The target is an SCP2 domain-containing protein from Alphaproteobacteria.

Target sequence: MPSTEILDALNADPSVQRRLRFANCVFRIETGGDCWLLALQGGKVAPAPADAAADVTIRIAPEAWAAFQQPVPPPGCHDIYAMAETGRADVSGDFLTLFRYSYVLKDILQQLATGRMFG

Starting nanobody, numbered sequentially along the chain: DVQLVESGGGLVQPGGSLRLSCAASGRTSNIFVIGWFRQAPGKAREFVVAINFLGRIYDAVSLEGRFTISRDNAKNTVYLQINSLRPEDTAVYYCASSLRWLSRNDDFVKRMDYWGQGTLVTVSS

A model of the two together, with the target as the first chain:
Amino acid sequence: MPSTEILDALNADPSVQRRLRFANCVFRIETGGDCWLLALQGGKVAPAPADAAADVTIRIAPEAWAAFQQPVPPPGCHDIYAMAETGRADVSGDFLTLFRYSYVLKDILQQLATGRMFG
Amino acid sequence: DVQLVESGGGLVQPGGSLRLSCAASGRTSNIFVIGWFRQAPGKAREFVVAINFLGRIYDAVSLEGRFTISRDNAKNTVYLQINSLRPEDTAVYYCASSLRWLSRNDDFVKRMDYWGQGTLVTVSS
Repeated sequence: MPSTEILDALNADPSVQRRLRFANCVFRIETGGDCWLLALQGGKVAPAPADAAADVTIRIAPEAWAAFQQPVPPPGCHDIYAMAETGRADVSGDFLTLFRYSYVLKDILQQLATGRMFG
Repeated sequence: DVQLVESGGGLVQPGGSLRLSCAASGRTSNIFVIGWFRQAPGKAREFVVAINFLGRIYDAVSLEGRFTISRDNAKNTVYLQINSLRPEDTAVYYCASSLRWLSRNDDFVKRMDYWGQGTLVTVSS
């Protein structure tokens, strides 16, 4: 489960609030043995209930997840689209939801995984 | 659920052209890849051409550009334009879709989740 401290910091960030203000969706993220259900709703990100249906599912290969967490991720591991195009992530669900939120989701995942906060 | 309905097959002369259509319905926002496949009598089904939700086109190298896919998003329809038809192009042509994002290295025949019933193209001398 993601840290509540990092979630609180994300939710206080005006950029996150703006990019998510009309969101109402659930992303399922599977990485290296972990499974995160993230609700993006009304300008906030929070854990979804364990039985929530996901709008988009992203399964990231463990080596790609490790590379994504580097300060400068290598080509092919630097965002969700790059990982999917190179076979490093398996993506399914509603592509309109993915298209709308993929870049803010990348930023959220990097912060949750690395613990880095925007200052 | 996704439903795919092909149309436009028929009998054509060698050197002719044909345009096939595939109308998609149901949960179309879940279709990451949609494309065309064919199966000649006694042969394995083979990949022809596909397009993903971002507009990226994947095609079989051996077909030398005679097969062109296009898409009309407003109608949820993809088309296959077949030019310079040859007798060896005689086959049942299938529309198929994947609910998963595919990379260029995927085996597209194995990764499709939904298939149409097919439309017959016969090229006679």

All structures and effects here are computed predictions, with nothing measured in a lab.

## Mutant 1

Q: In the starting template, binder Ser29 hydrogen-bonds to target Asp94, pairs backbones with Phe95 and touches Leu96. What does S29G do?

A: It underperforms in silico. Gly29 keeps only the backbone bond, so the serine side chain probably matters. Binder Arg56 also stops packing against target Glu85, and binder Arg100 loses its salt bridge to target Asp90.

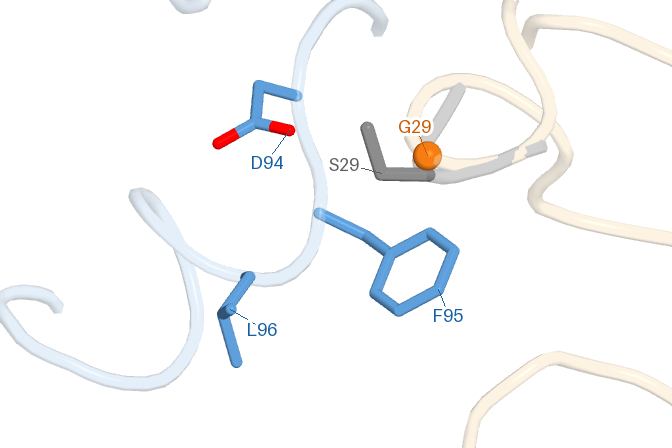
S29G, with the old side chain gray, the new residue orange, and target Asp94, Phe95 and Leu96 blue. Throughout, dashed lines are the polar contacts of just the one model drawn; only those that persist from model to model count as bonds in the text.

## Mutant 2

Q: Binder Phe53 rests against target Phe95. How does F53Y fare?

A: The change is predicted to destabilize the complex greatly. No reliable pose emerges, but the added hydroxyl may suit this hydrophobic patch poorly.

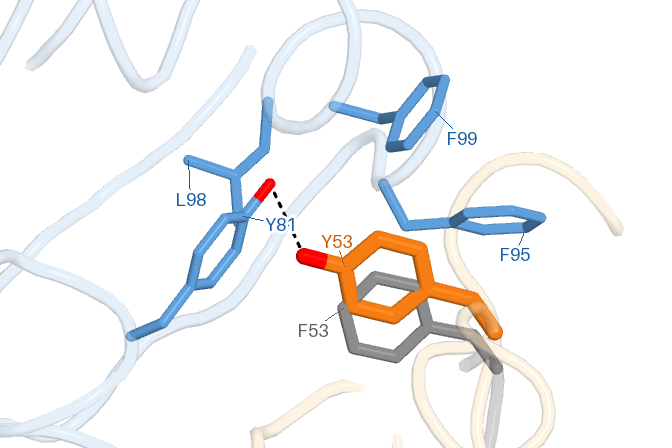
F53Y with target Tyr81, Phe95, Leu98 and Phe99.

## Mutant 3

Q: Binder Arg56 lies against target Glu85 and forms a salt bridge with it. What follows from R56Q?

A: In silico, the mutant underperforms badly. Gln56 hydrogen-bonds to Glu85, probably a poor substitute for pairing opposite charges. Binder Arg100 also loses its bridge to target Asp90.

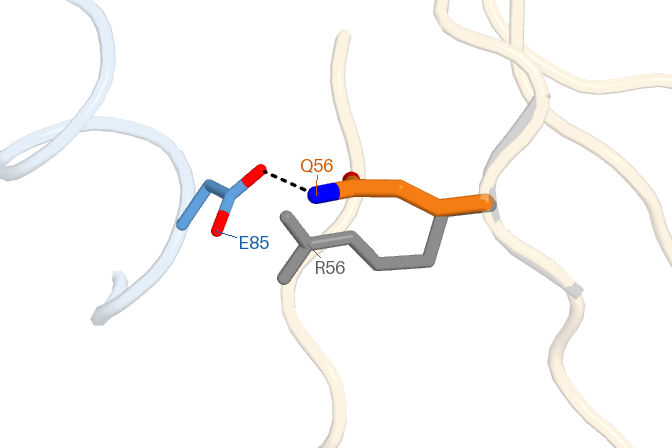
R56Q with target Glu85.

## Mutant 4

Q: Binder Arg100 makes a salt bridge with target Asp90. What happens with R100L?

A: Strong destabilization is predicted, and the binder cannot be placed with confidence. A likely cause is that leucine offers the acidic side chain no partner.

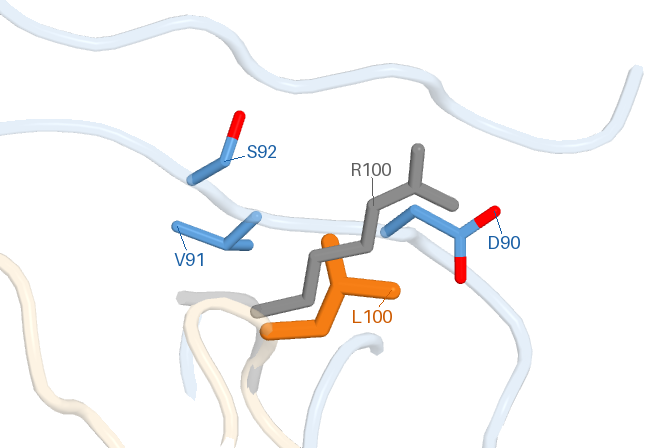
R100L with target Asp90, Val91 and Ser92.

## Mutant 5

Q: Binder Ser29 contacts target Asp94, Phe95 and Leu96. How does S29W compare with the template?

A: It underperforms in silico. Trp29 keeps the backbone bond and leans on Asp94 and Leu96, but the hydrogen bond to Asp94 disappears, as with glycine, which may explain both results. Elsewhere, binder Asn30 gains a hydrogen bond to target Gly93's backbone, while binder Arg56 loses its packing against target Glu85.

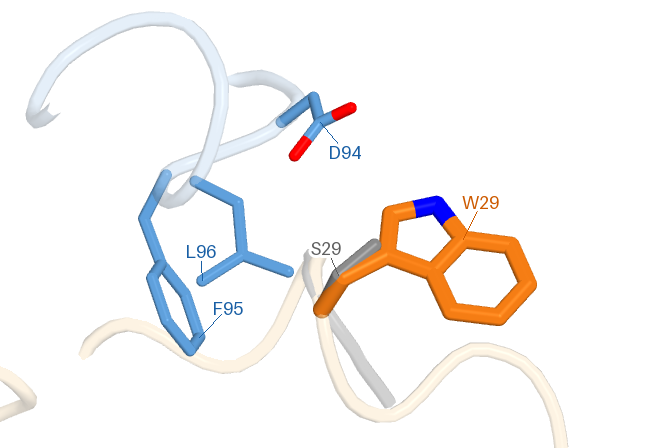
S29W with target Asp94, Phe95 and Leu96.

## Mutant 6

Q: Binder Arg56 and Arg111 form salt bridges with target Glu85 and Asp90, respectively. What do R56Y and R111K do together?

A: They are predicted to destabilize the complex severely, leaving its geometry uncertain. Losing the charge at position 56 is a plausible cause, given R56Q, but neither change is tested alone.

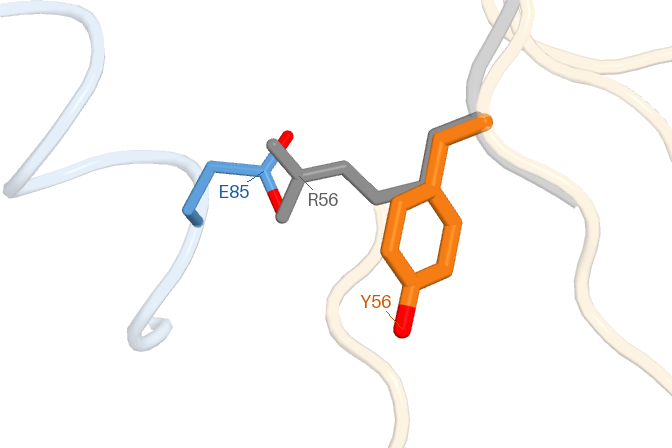
R56Y, laid onto the template's pose, with target Glu85.

## Mutant 7

Q: Binder Thr28 only grazes target Phe95, as binder Tyr58 does target Glu85. What comes of T28I with Y58R?

A: The pair outperforms in silico, making this mutant the template. Ile28 still just brushes Phe95, and Arg58 has no lasting target contact. Binder Arg104 gains a backbone hydrogen bond with Glu85, while binder Arg56 stops packing there. The changed residues' own contacts do not explain the gain, and neither can be credited alone.

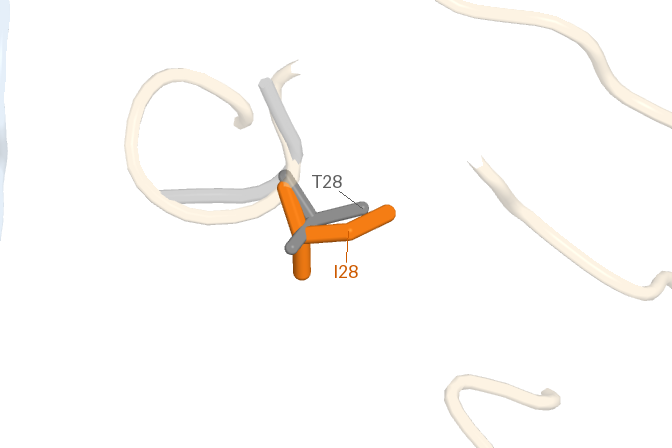
T28I, with no target residue near enough to draw.

## Mutant 8

Q: Binder Ser29 still hydrogen-bonds to target Asp94 and the Phe95 backbone, and touches Leu96. What is the effect of S29T?

A: It is predicted to stabilize the complex and joins the template. Thr29 makes the same contacts, so they leave the gain unexplained. Its branched side chain may steady the loop while preserving the hydroxyl.

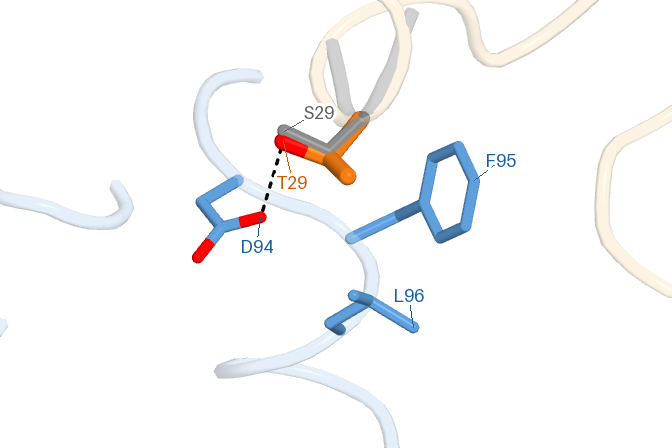
S29T with target Asp94, Phe95 and Leu96.

## Mutant 9

Q: Binder Phe32 sits against target Val91, Ser92, Phe95 and Leu98, while binder Ile34 has no consistent target contact. How do F32M and I34M fare together?

A: This mutant underperforms in silico. Met32 keeps its neighbours except Leu98, binder Trp101 stops packing against Val91 and Leu98, and binder Thr29 loses its bond to target Asp94. The aromatic ring may support nearby contacts, though I34M could share responsibility.

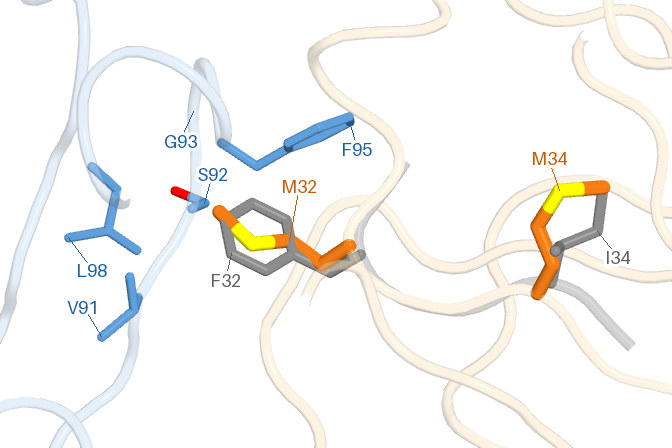
F32M and I34M with target Val91, Ser92, Gly93, Phe95 and Leu98.

## Mutant 10

Q: Binder Phe53 touches Phe95 on a target helix. What does F53V do?

A: Stabilization is predicted, and the change enters the template. Val53 reaches both target Phe95 and Phe99. Binder Thr29 now nestles against Phe95, binder Phe32 meets target Gly93, and binder Asn52 hydrogen-bonds to target Glu85. A compact hydrophobic residue may let the surrounding loops settle closer.

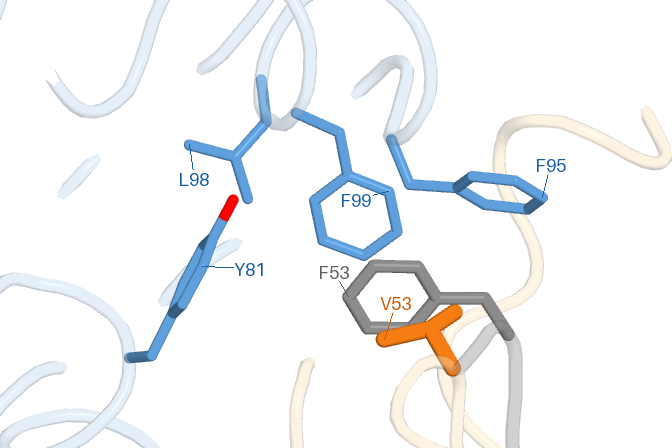
F53V with target Tyr81, Phe95, Leu98 and Phe99.

## Mutant 11

Q: Binder Val53 contacts target Phe95 and Phe99. What about V53L?

A: It underperforms by a wide margin in silico. Leu53 retains only Phe99, and binder Leu54 loses contact with target Glu85. Shape appears to matter here as well as hydrophobicity.

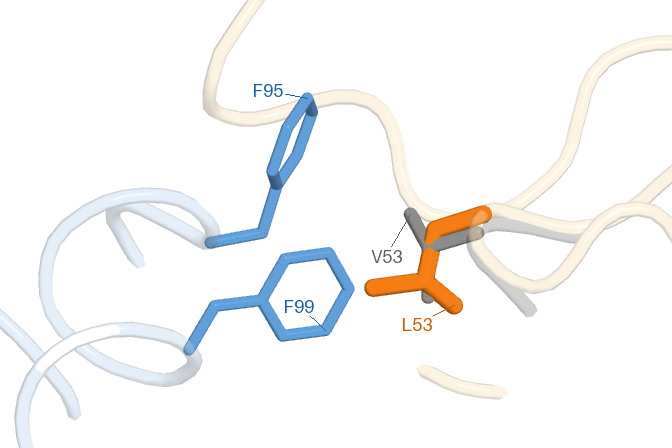
V53L with target Phe95 and Phe99.

## Mutant 12

Q: Binder Asn30 lies against Gly93 in a target loop. How does N30Y compare?

A: It performs about equally in silico, so the template stays. Tyr30 touches target Asp94 as well as Gly93, but the extra contact apparently adds little.

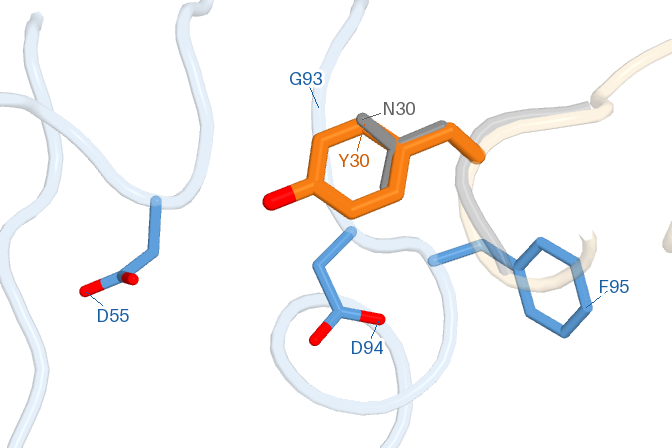
N30Y with target Asp55, Gly93, Asp94 and Phe95.

## Mutant 13

Q: Binder Phe32 now spans target Val91, Ser92, Gly93, Phe95 and Leu98. What results from F32L?

A: The change is predicted to destabilize the complex. Leu32 misses Gly93 and Leu98, and binder Thr29 stops packing against Phe95. Like methionine, leucine probably covers this surface less fully than a flat ring.

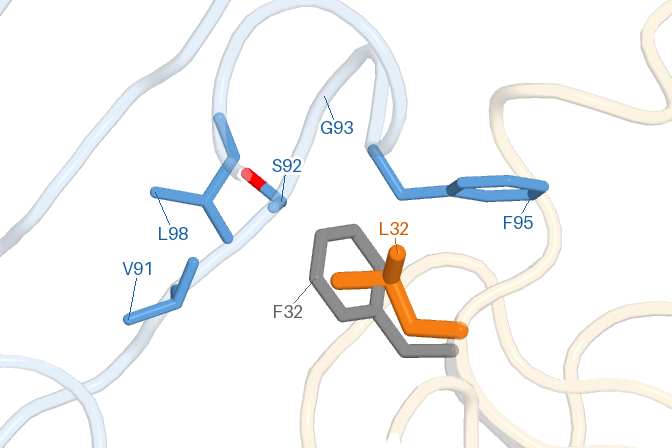
F32L with target Val91, Ser92, Gly93, Phe95 and Leu98.

## Mutant 14

Q: Binder Arg100 pairs with target Asp90 while sitting near the like charge of target Arg59. What does R100G do?

A: It underperforms heavily in silico and gives no dependable pose. Together with R100L, this suggests the salt bridge outweighs any repulsion, though glycine may also loosen the loop.

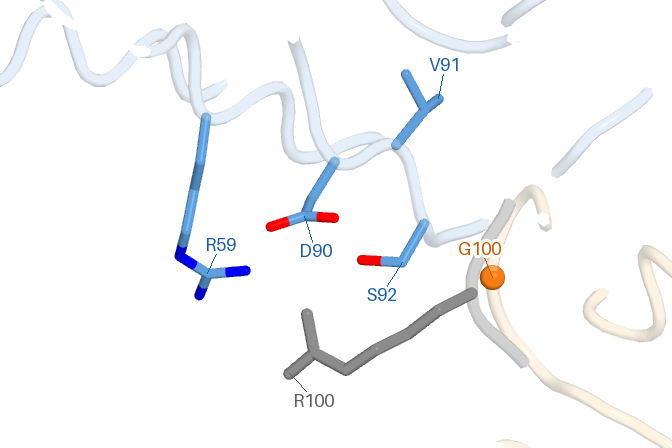
R100G with target Arg59, Asp90, Val91 and Ser92.

## Mutant 15

Q: Binder Thr29 engages target Asp94, Phe95 and Leu96, and binder Val53 touches target Phe95 and Phe99. What follows from T29I with V53R?

A: A large destabilization is predicted, with no trustworthy placement. Isoleucine removes a hydroxyl and arginine brings charge to a hydrophobic patch, so either or both could be responsible.

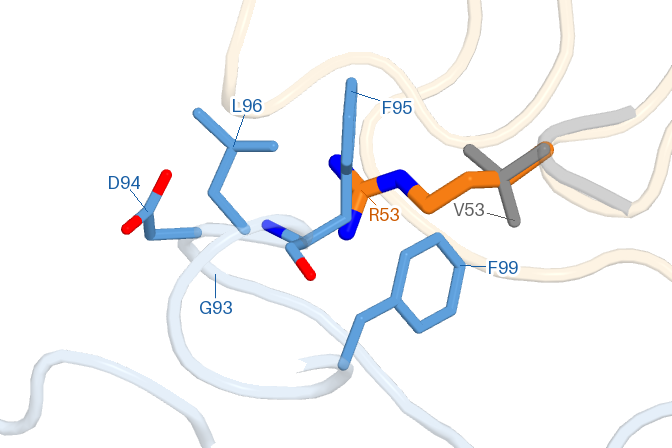
V53R, laid onto the template's pose, with target Gly93, Asp94, Phe95, Leu96 and Phe99.

## Mutant 16

Q: Binder Trp101 contacts target Tyr81, Ala84, Glu85, Val91, Leu98 and Phe99, hydrogen-bonding to Glu85 and the Val91 backbone. How does W101L fare?

A: In silico, it underperforms severely. Leu101 keeps only the Ala84 contact and the backbone bond. Binder Ser103 newly touches Glu85, but binder Asn52 loses its bond there. Leucine likely cannot replace the broad indole ring and its hydrogen-bond donor.

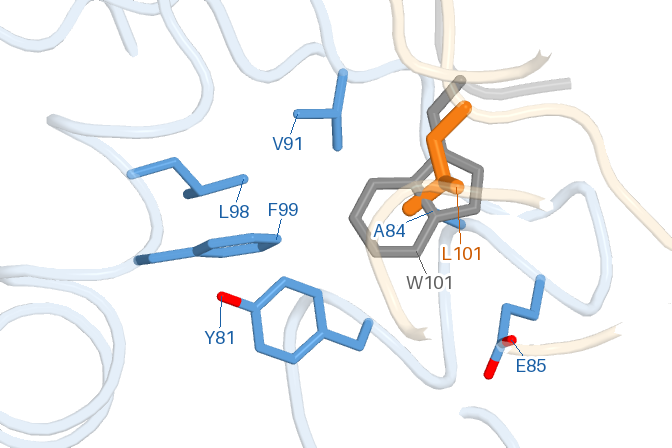
W101L with target Tyr81, Ala84, Glu85, Val91, Leu98 and Phe99.

## What this target wants

The best design carries T28I, S29T, F53V and Y58R. It far outperforms the start in silico, and its interface is predicted with confidence.

Final sequence: DVQLVESGGGLVQPGGSLRLSCAASGRITNIFVIGWFRQAPGKAREFVVAINVLGRIRDAVSLEGRFTISRDNAKNTVYLQINSLRPEDTAVYYCASSLRWLSRNDDFVKRMDYWGQGTLVTVSS

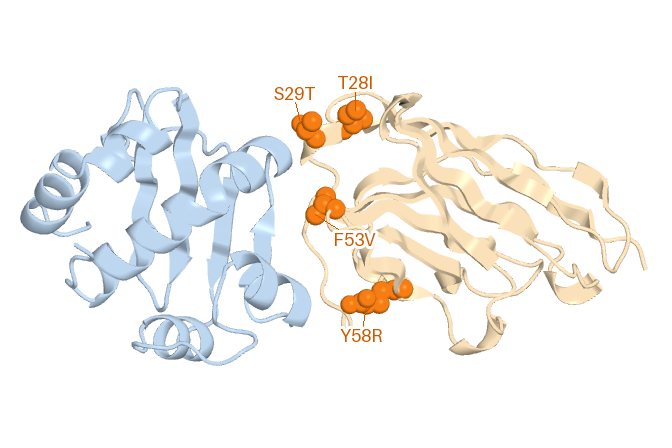
The final complex, with the target pale blue, the binder pale orange and the side chains that differ from the start as orange spheres.

The predictions favor a binder that covers the target's hydrophobic surface around Val91, Phe95, Leu98 and Phe99, using tryptophan at 101, phenylalanine at 32 and a compact valine at 53. They also favor partners for the target's nearby acids: binder Arg56 for Glu85, binder Arg100 for Asp90, and a small hydroxyl-bearing residue at binder position 29, preferably threonine, for Asp94. Binder position 30 accepts asparagine or tyrosine, while Ile28 and Arg58 are supported only as a pair.

In the binder, the predictions argue against neutralizing Arg56 or Arg100, removing the hydroxyl at 29, trading the rings at 32 or 101 for leucine, and putting tyrosine, leucine or possibly arginine at 53.